# Minibinder design against a DUF1059 domain-containing protein

The target is a DUF1059 domain-containing protein from Acidimicrobiia bacterium.

Target sequence: MQLACESVVPGLSCEYIAKGDTVVAVQQEMMEHGDQAHSSLMDGASPQEMARMKEEMEAHIFDLLRVR

Starting minibinder: SKRARRRLKKIIEKGLRPIVEGKFDDAAEVVERNADEIISLIRELGLSDKELADLVREVAKEMGIPPEKRPSIVFKLLVLLLGMISRRAAQ

The two are predicted to dock like this:
């Protein structure tokens, strides 16, 4: 299964596609990509804010993969 | 409808303002407190995720948020909105 970074963050120009055999694997690959390539979007975020945002992103990714 | 679009933009502004002030938890509360209305308005307007993102960017620009700060501020509210929508869809 696959998920494009541009599908997760609408309007972000990014060619990355996360791939994996499970939803969790795709979630993990996407989160690692975001930390490496898009860390500036989290500028100024506290640890608590970052944790909350990652939870919300994981829910969104799950929804995108579950429906498709 | 123009009325539904105006109402949704107003809620988006209410969410963006705390983020501009560094009060992320307040923005999360705005999203959760208004969750049912947000979902209803998105459905009424037929907005895709991309169209919702474009609307958030439009409101950020109208609020005078500096261009260099917009990507991060918009992203934070979008994460809250899309996460909320996704969690509600799973219920």
């Amino acid at each position: 299964m696959q998920l494009a970074c541009e599908s997760v963050v609408p309007g972000l120009s990014c060619e990355y596609i996360a791939k994996g055999d499970t939803v969790v694997a795709v979630q993990q690959e996407m989160m690692e990509h975001g930390d490496q390539a898009h860390s500036s979007l989290m500028d100024g975020a506290s640890p608590q804010e970052m944790a909350r945002m990652k939870e919300e992103m994981e829910a969104h990714i799950f929804d995108l993969l579950r429906v498709r | 409808s123009k009325r539904a679009r105006r109402r949704l933009k107003k809620i988006i502004e209410k969410g963006l303002r705390p983020i501009v002030e560094g009060k992320f938890d307040d923005a999360a509360e705005v999203v959760e407190r208004n969750a049912d209305e947000i979902i209803s308005l998105i459905r009424e307007l037929g907005l895709s995720d991309k169209e919702l993102a474009d609307l958030v960017r439009e409101v950020a620009k109208e609020m005078g948020i500096p261009p260099e700060k917009r990507p991060s501020i918009v992203f934070k509210l979008l994460v809250l909105l899309l996460g909320m929508i996704s969690r509600r869809a799973a219920q």

All structures and binding outcomes described here are computed by a structure prediction model, and none comes from an experiment.

## p.Ser86Tyr

Replacing Ser86, in the binder's fourth helix, with tyrosine is predicted to be strongly deleterious. In the starting design, the serine sits against target His60 and Asp63 and hydrogen-bonds to both. With tyrosine, the model cannot place the binder reliably. A plausible reading is that the helix runs too close to the target here to leave room for an aromatic ring. The starting design remains the current lead.

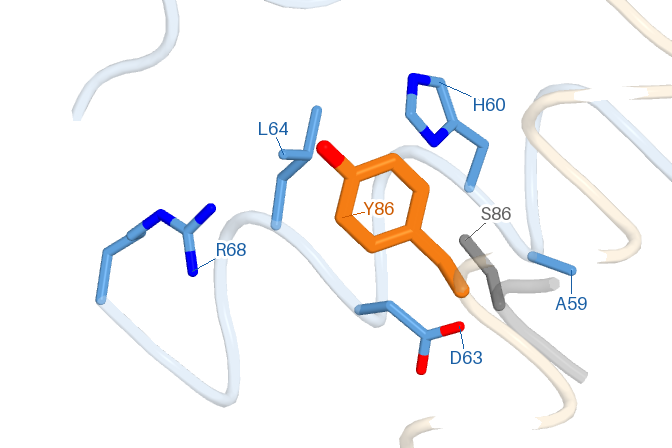
The p.Ser86Tyr site, with the old side chain in gray, the new one in orange, and target Ala59, His60, Asp63, Leu64 and Arg68 in blue. Each close-up shows one of several predicted models, with close polar atoms joined by dashes; the text counts only contacts that most of the models share.

## p.Phe24Tyr

A variant with tyrosine in place of Phe24, in binder helix 2, is less likely to bind, by the model. Either ring rests on target Glu49, Arg52 and Met53. The variant even gains a salt bridge from binder Asp25 to target Arg52 and a contact from binder Phe75 to target Met42. The contacts therefore do not explain the decline, and phenylalanine stays.

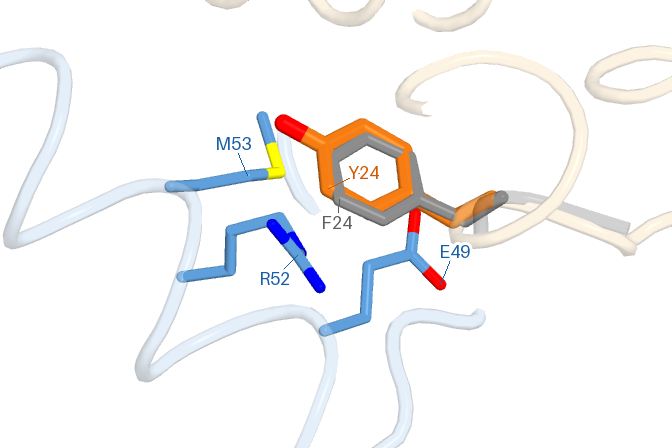
Binder replacement p.Phe24Tyr beside target Glu49, Arg52 and Met53.

## p.Lys2His

Changing Lys2, at the start of binder helix 1, to histidine is predicted to be beneficial. Neither residue makes a lasting contact with the target. Elsewhere, binder Phe75 picks up target Met42, while binder Val79 loses touch with target Met57. These distant shifts offer no clear reason for the gain. His2 is carried forward in the current lead.

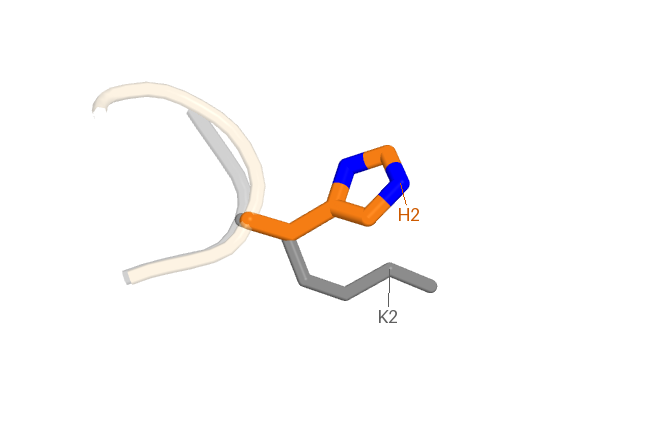
The p.Lys2His site, with no target residue near enough to be shown.

## p.Phe24Leu

With leucine at binder position 24, the variant is inferior by the score and is dropped. Leucine still meets target Glu49 and Met53 but does not reach Arg52 as the ring does. Binder Lys76 also loses its packing and its salt bridge with target Glu49. Disturbing that charge pair may cost more than is recovered from new contacts, which include a salt bridge between binder Asp25 and target Arg52.

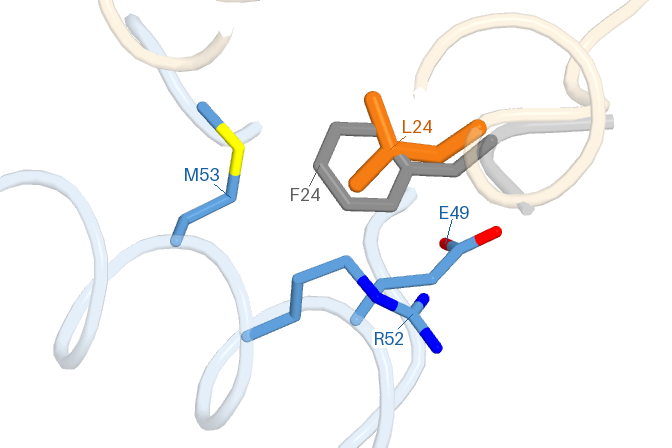
Target Glu49, Arg52 and Met53 around the binder's p.Phe24Leu replacement.

## p.Arg87Tyr

Tyrosine in place of Arg87, in binder helix 4, makes the design far less likely to bind, by the model. The arginine forms a salt bridge with target Glu56, although it also lies near the positive charge of target Arg52. The variant has no dependable predicted binding mode. This suggests that pairing with the glutamate outweighs the nearby repulsion, though a poor fit of the rigid ring could also contribute. Arg87 is retained.

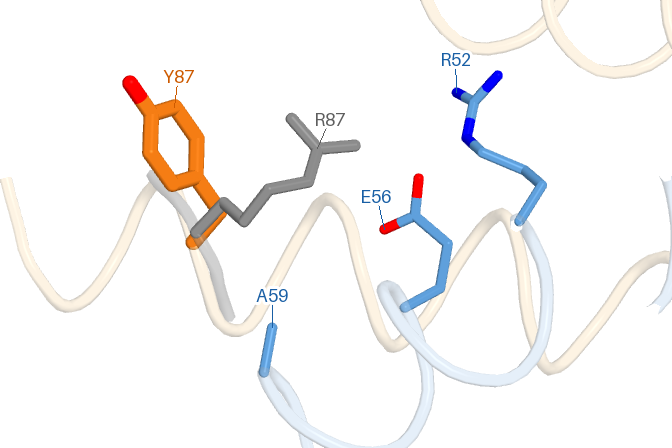
The p.Arg87Tyr variant overlaid on the earlier design's pose, with target Arg52, Glu56 and Ala59.

## p.Phe24Gly

Cutting binder Phe24 back to glycine is predicted to be roughly neutral. Where the ring covers target Glu49, Arg52 and Met53, glycine only grazes Glu49. Other contacts shift: binder Lys50, Lys76 and Val79 gain target Pro10, Met42 and Met57, respectively, while binder Phe75 loses target Met53 and binder Leu82 loses target Pro10.

The ring thus appears dispensable, perhaps because packing elsewhere compensates. Unlike leucine, glycine also leaves the salt bridge from binder Lys76 to target Glu49 intact. The current lead keeps Phe24.

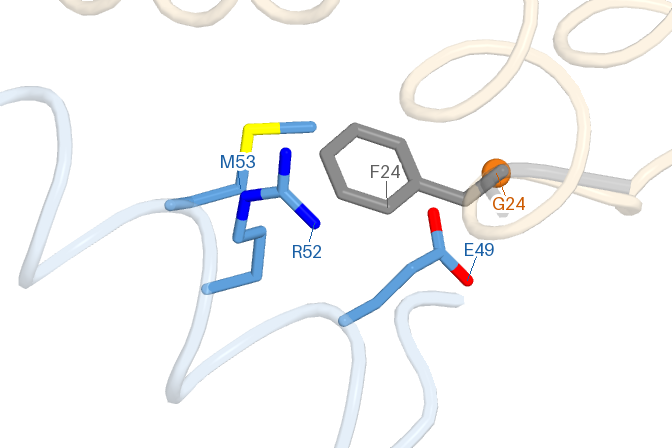
Binder replacement p.Phe24Gly, shown with target Glu49, Arg52 and Met53.

## p.Ser72Trp

Exchanging Ser72 in binder helix 4 for tryptophan is predicted to be deleterious. Serine lies against target Leu41 and hydrogen-bonds to its backbone. Tryptophan keeps the contact but loses the bond, and the binder's contacts from Arg57, Phe75 and Leu82 to target Gly11, Met42 and Pro10, respectively, disappear too. The bulky ring may shift the binder out of a seat that a short hydroxyl side chain helps to hold. Serine stays.

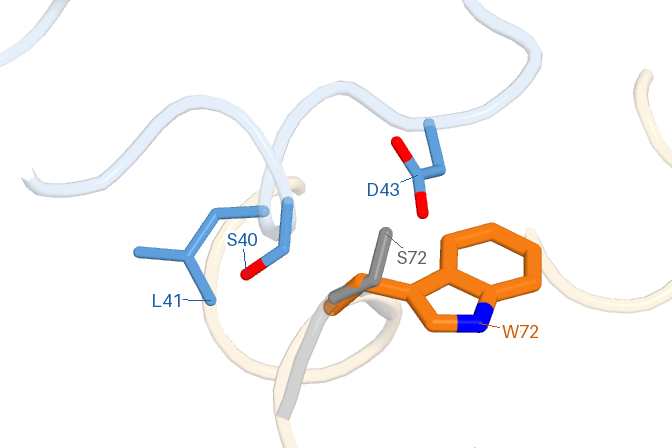
The binder's p.Ser72Trp site next to target Ser40, Leu41 and Asp43.

## p.Phe24His

Histidine at binder position 24 gives a variant that is inferior to the current lead by the score. It makes side-chain and backbone hydrogen bonds with target Glu49 but gives up phenylalanine's contacts with target Arg52 and Met53. Meanwhile, binder Lys76 loses its salt bridge to that same glutamate. Histidine may be competing with the lysine for a partner, so the new hydrogen bonds come at a price. The replacement is not kept.

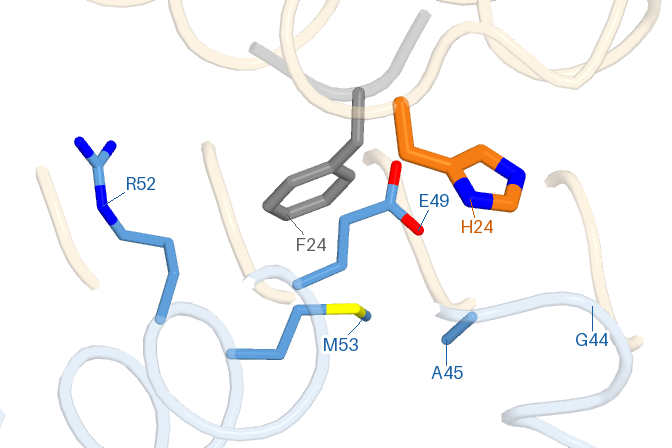
Binder replacement p.Phe24His among target Gly44, Ala45, Glu49, Arg52 and Met53.

## p.Leu82Glu

When Leu82 in binder helix 4 becomes glutamate, the predicted effect is severely deleterious. In the current lead, leucine touches target Pro10 and His60, whereas glutamate touches only His60. The Pro10 contact is also lost in the neutral p.Phe24Gly variant, so that alone is an unlikely cause. More probably, a carboxylate is costly in a spot where it is partly shielded from water and forms no salt bridge. Leu82 remains.

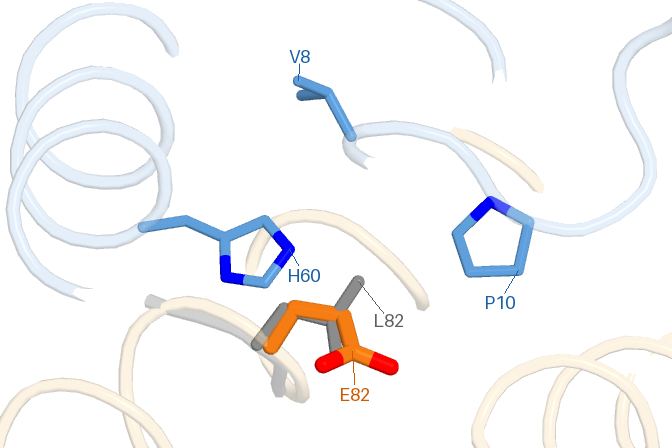
Target Val8, Pro10 and His60 at the binder's p.Leu82Glu site.

## p.Ser86Ala

Alanine in place of binder Ser86 makes the design more likely to bind, by the model. The hydrogen bonds to target His60 and Asp63 go, and the methyl group nestles against target Ala59 and Asp63. Binder Leu82 also slips away from target Pro10.

Serine's hydrogen bonds may do little more than repay the cost of taking its hydroxyl out of water. Alanine avoids that cost, favors a helix more strongly and is still small. Ala86 joins His2 in the current lead.

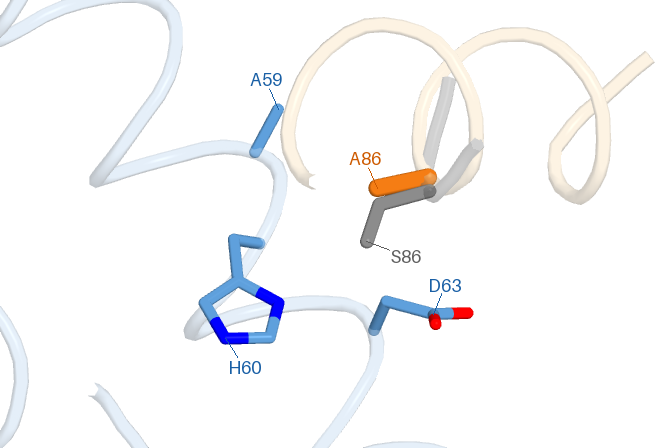
Binder replacement p.Ser86Ala facing target Ala59, His60 and Asp63.

## p.Phe24Leu

Leucine at binder position 24, now combined with Ala86, is predicted to be deleterious. As before, it reaches target Glu49 and Met53 but not Arg52, and the salt bridge from binder Lys76 to target Glu49 breaks. This time a bridge from binder Glu32 to target Arg52 is lost as well. The repeat supports the idea that leucine unsettles neighboring charge pairs, and the current lead is unchanged.

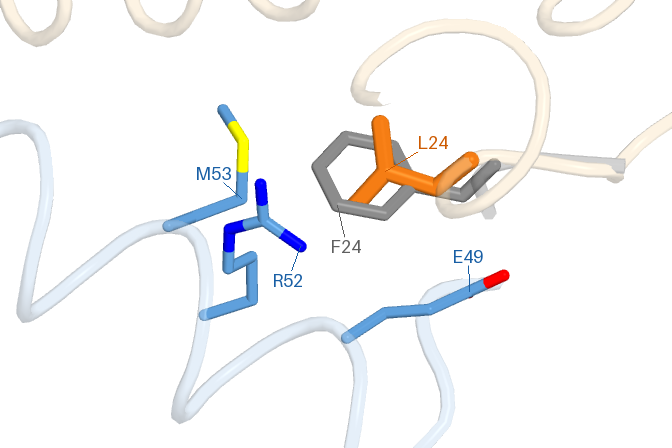
The binder's p.Phe24Leu site with target Glu49, Arg52 and Met53.

## p.Val79Met

Replacing Val79 in binder helix 4 with methionine yields a variant that is superior by the score. Valine touches only target Met53, while the longer methionine extends across Val9, Met53, Met57 and His60. In addition, binder Leu80 now meets target Glu56, and binder Leu82 regains target Pro10.

A flexible, unbranched side chain probably fills this largely hydrophobic patch better than the short, branched valine, and methionine is generally more at home in a helix. The current lead now carries His2, Met79 and Ala86.

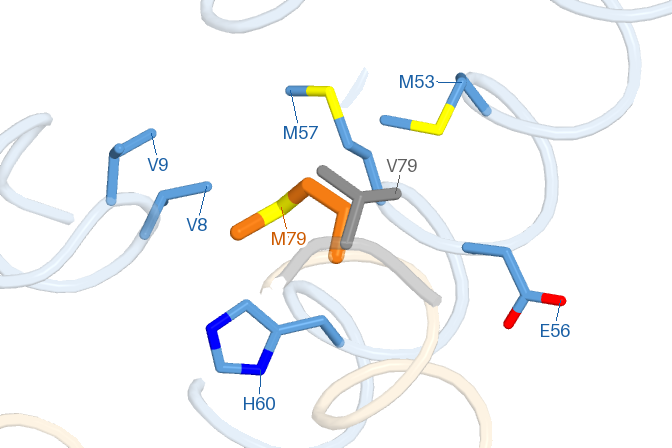
Binder replacement p.Val79Met amid target Val8, Val9, Met53, Glu56, Met57 and His60.

## p.Leu82Gly

By the model, a variant with glycine at binder position 82 is much less likely to bind. The leucine side chain that spans target Pro10 and His60 is removed, and no trustworthy arrangement of the complex emerges. Taken with the glutamate result, this points to a need for nonpolar bulk here, although glycine may also loosen the helix. Leucine is kept.

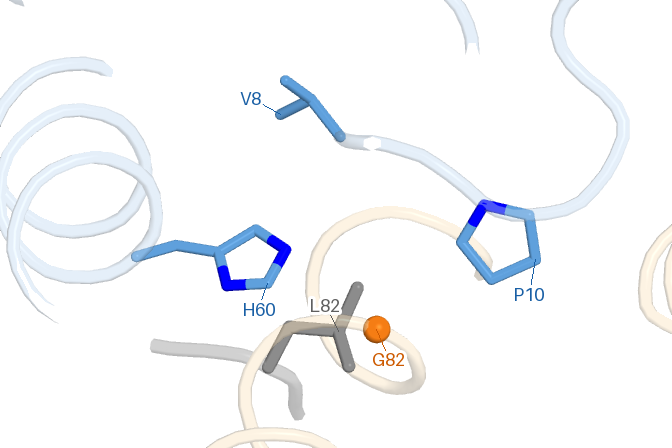
The binder's p.Leu82Gly site near target Val8, Pro10 and His60.

## p.Phe24Tyr

Made in the current lead, the replacement of binder Phe24 with tyrosine is far inferior by the score. Both rings again lie on target Glu49, Arg52 and Met53, so the contacts leave the drop unexplained. The added hydroxyl is disfavored in both backgrounds tried, and more heavily in this one. Phe24 stays.

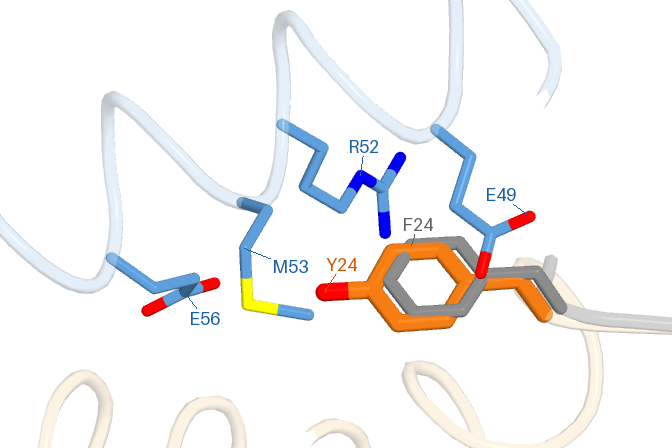
Target Glu49, Arg52, Met53 and Glu56 beside binder replacement p.Phe24Tyr.

## p.Lys76Gln

Glutamine in place of Lys76, in binder helix 4, is predicted to be highly deleterious. Lysine lies along target Met53 and Glu49 and forms a salt bridge with the latter. The shorter, uncharged glutamine retains only Met53. The lost charge pair is the likely cause, in line with the leucine and histidine variants at position 24, which break the same bridge indirectly. The current lead retains Lys76.

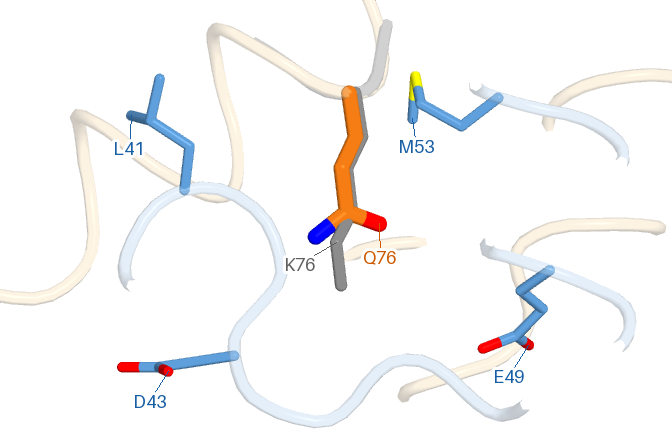
Binder replacement p.Lys76Gln with target Leu41, Asp43, Glu49 and Met53.

## p.Ala86Leu

Enlarging binder Ala86 to leucine leaves the design far less likely to bind, by the model. Alanine fits against target Ala59 and Asp63, but with leucine the binder's position becomes uncertain. Since serine and alanine are accommodated while leucine and tyrosine are not, size seems to be the main constraint. Alanine remains.

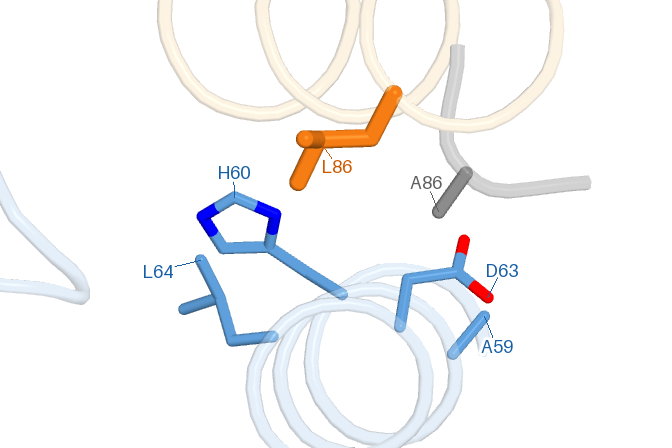
The binder's p.Ala86Leu site opposite target Ala59, His60, Asp63 and Leu64.

## The resulting design and what the target favors

The best design overall combines p.Lys2His, p.Val79Met and p.Ser86Ala. It is far superior to the starting design by the score, and its interface is predicted with confidence.

Final minibinder: SHRARRRLKKIIEKGLRPIVEGKFDDAAEVVERNADEIISLIRELGLSDKELADLVREVAKEMGIPPEKRPSIVFKLLMLLLGMIARRAAQ

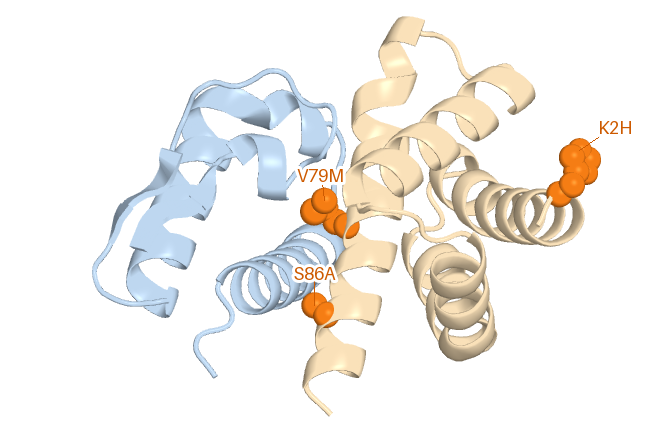
The whole final complex, with the target in pale blue, the binder in pale orange and the side chains that differ from the start as orange spheres.

The predictions favor a binder whose fourth helix presents a nonpolar face to the target. Binder Phe75, which is never varied, covers target Val9, Leu41, Met42, Met53 and Met57. Position 79 does better with a long, flexible methionine than with valine. Position 82 favors a hydrophobic side chain such as leucine against target Pro10 and His60, with glutamate and glycine to be avoided.

Around this core, the model favors positive charges at binder positions 76 and 87, where lysine pairs with target Glu49 and arginine with target Glu56. Small residues are preferred at binder position 72, where serine bonds to the backbone of target Leu41, and at position 86, where alanine sits against target Ala59 and Asp63. Every bulky replacement tried at these two sites lowers predicted binding.

Outside that helix, binder Lys50, Ala53 and Arg57 contact the target loop at Pro10, though their preferences are untested. Binder position 24 accepts phenylalanine or glycine, while tyrosine, leucine and histidine are disfavored, and His2 is favored for no evident structural reason. Overall, the predictions favor fuller nonpolar packing in the core, small side chains where space appears tight, and keeping the salt bridges to the target's glutamates intact.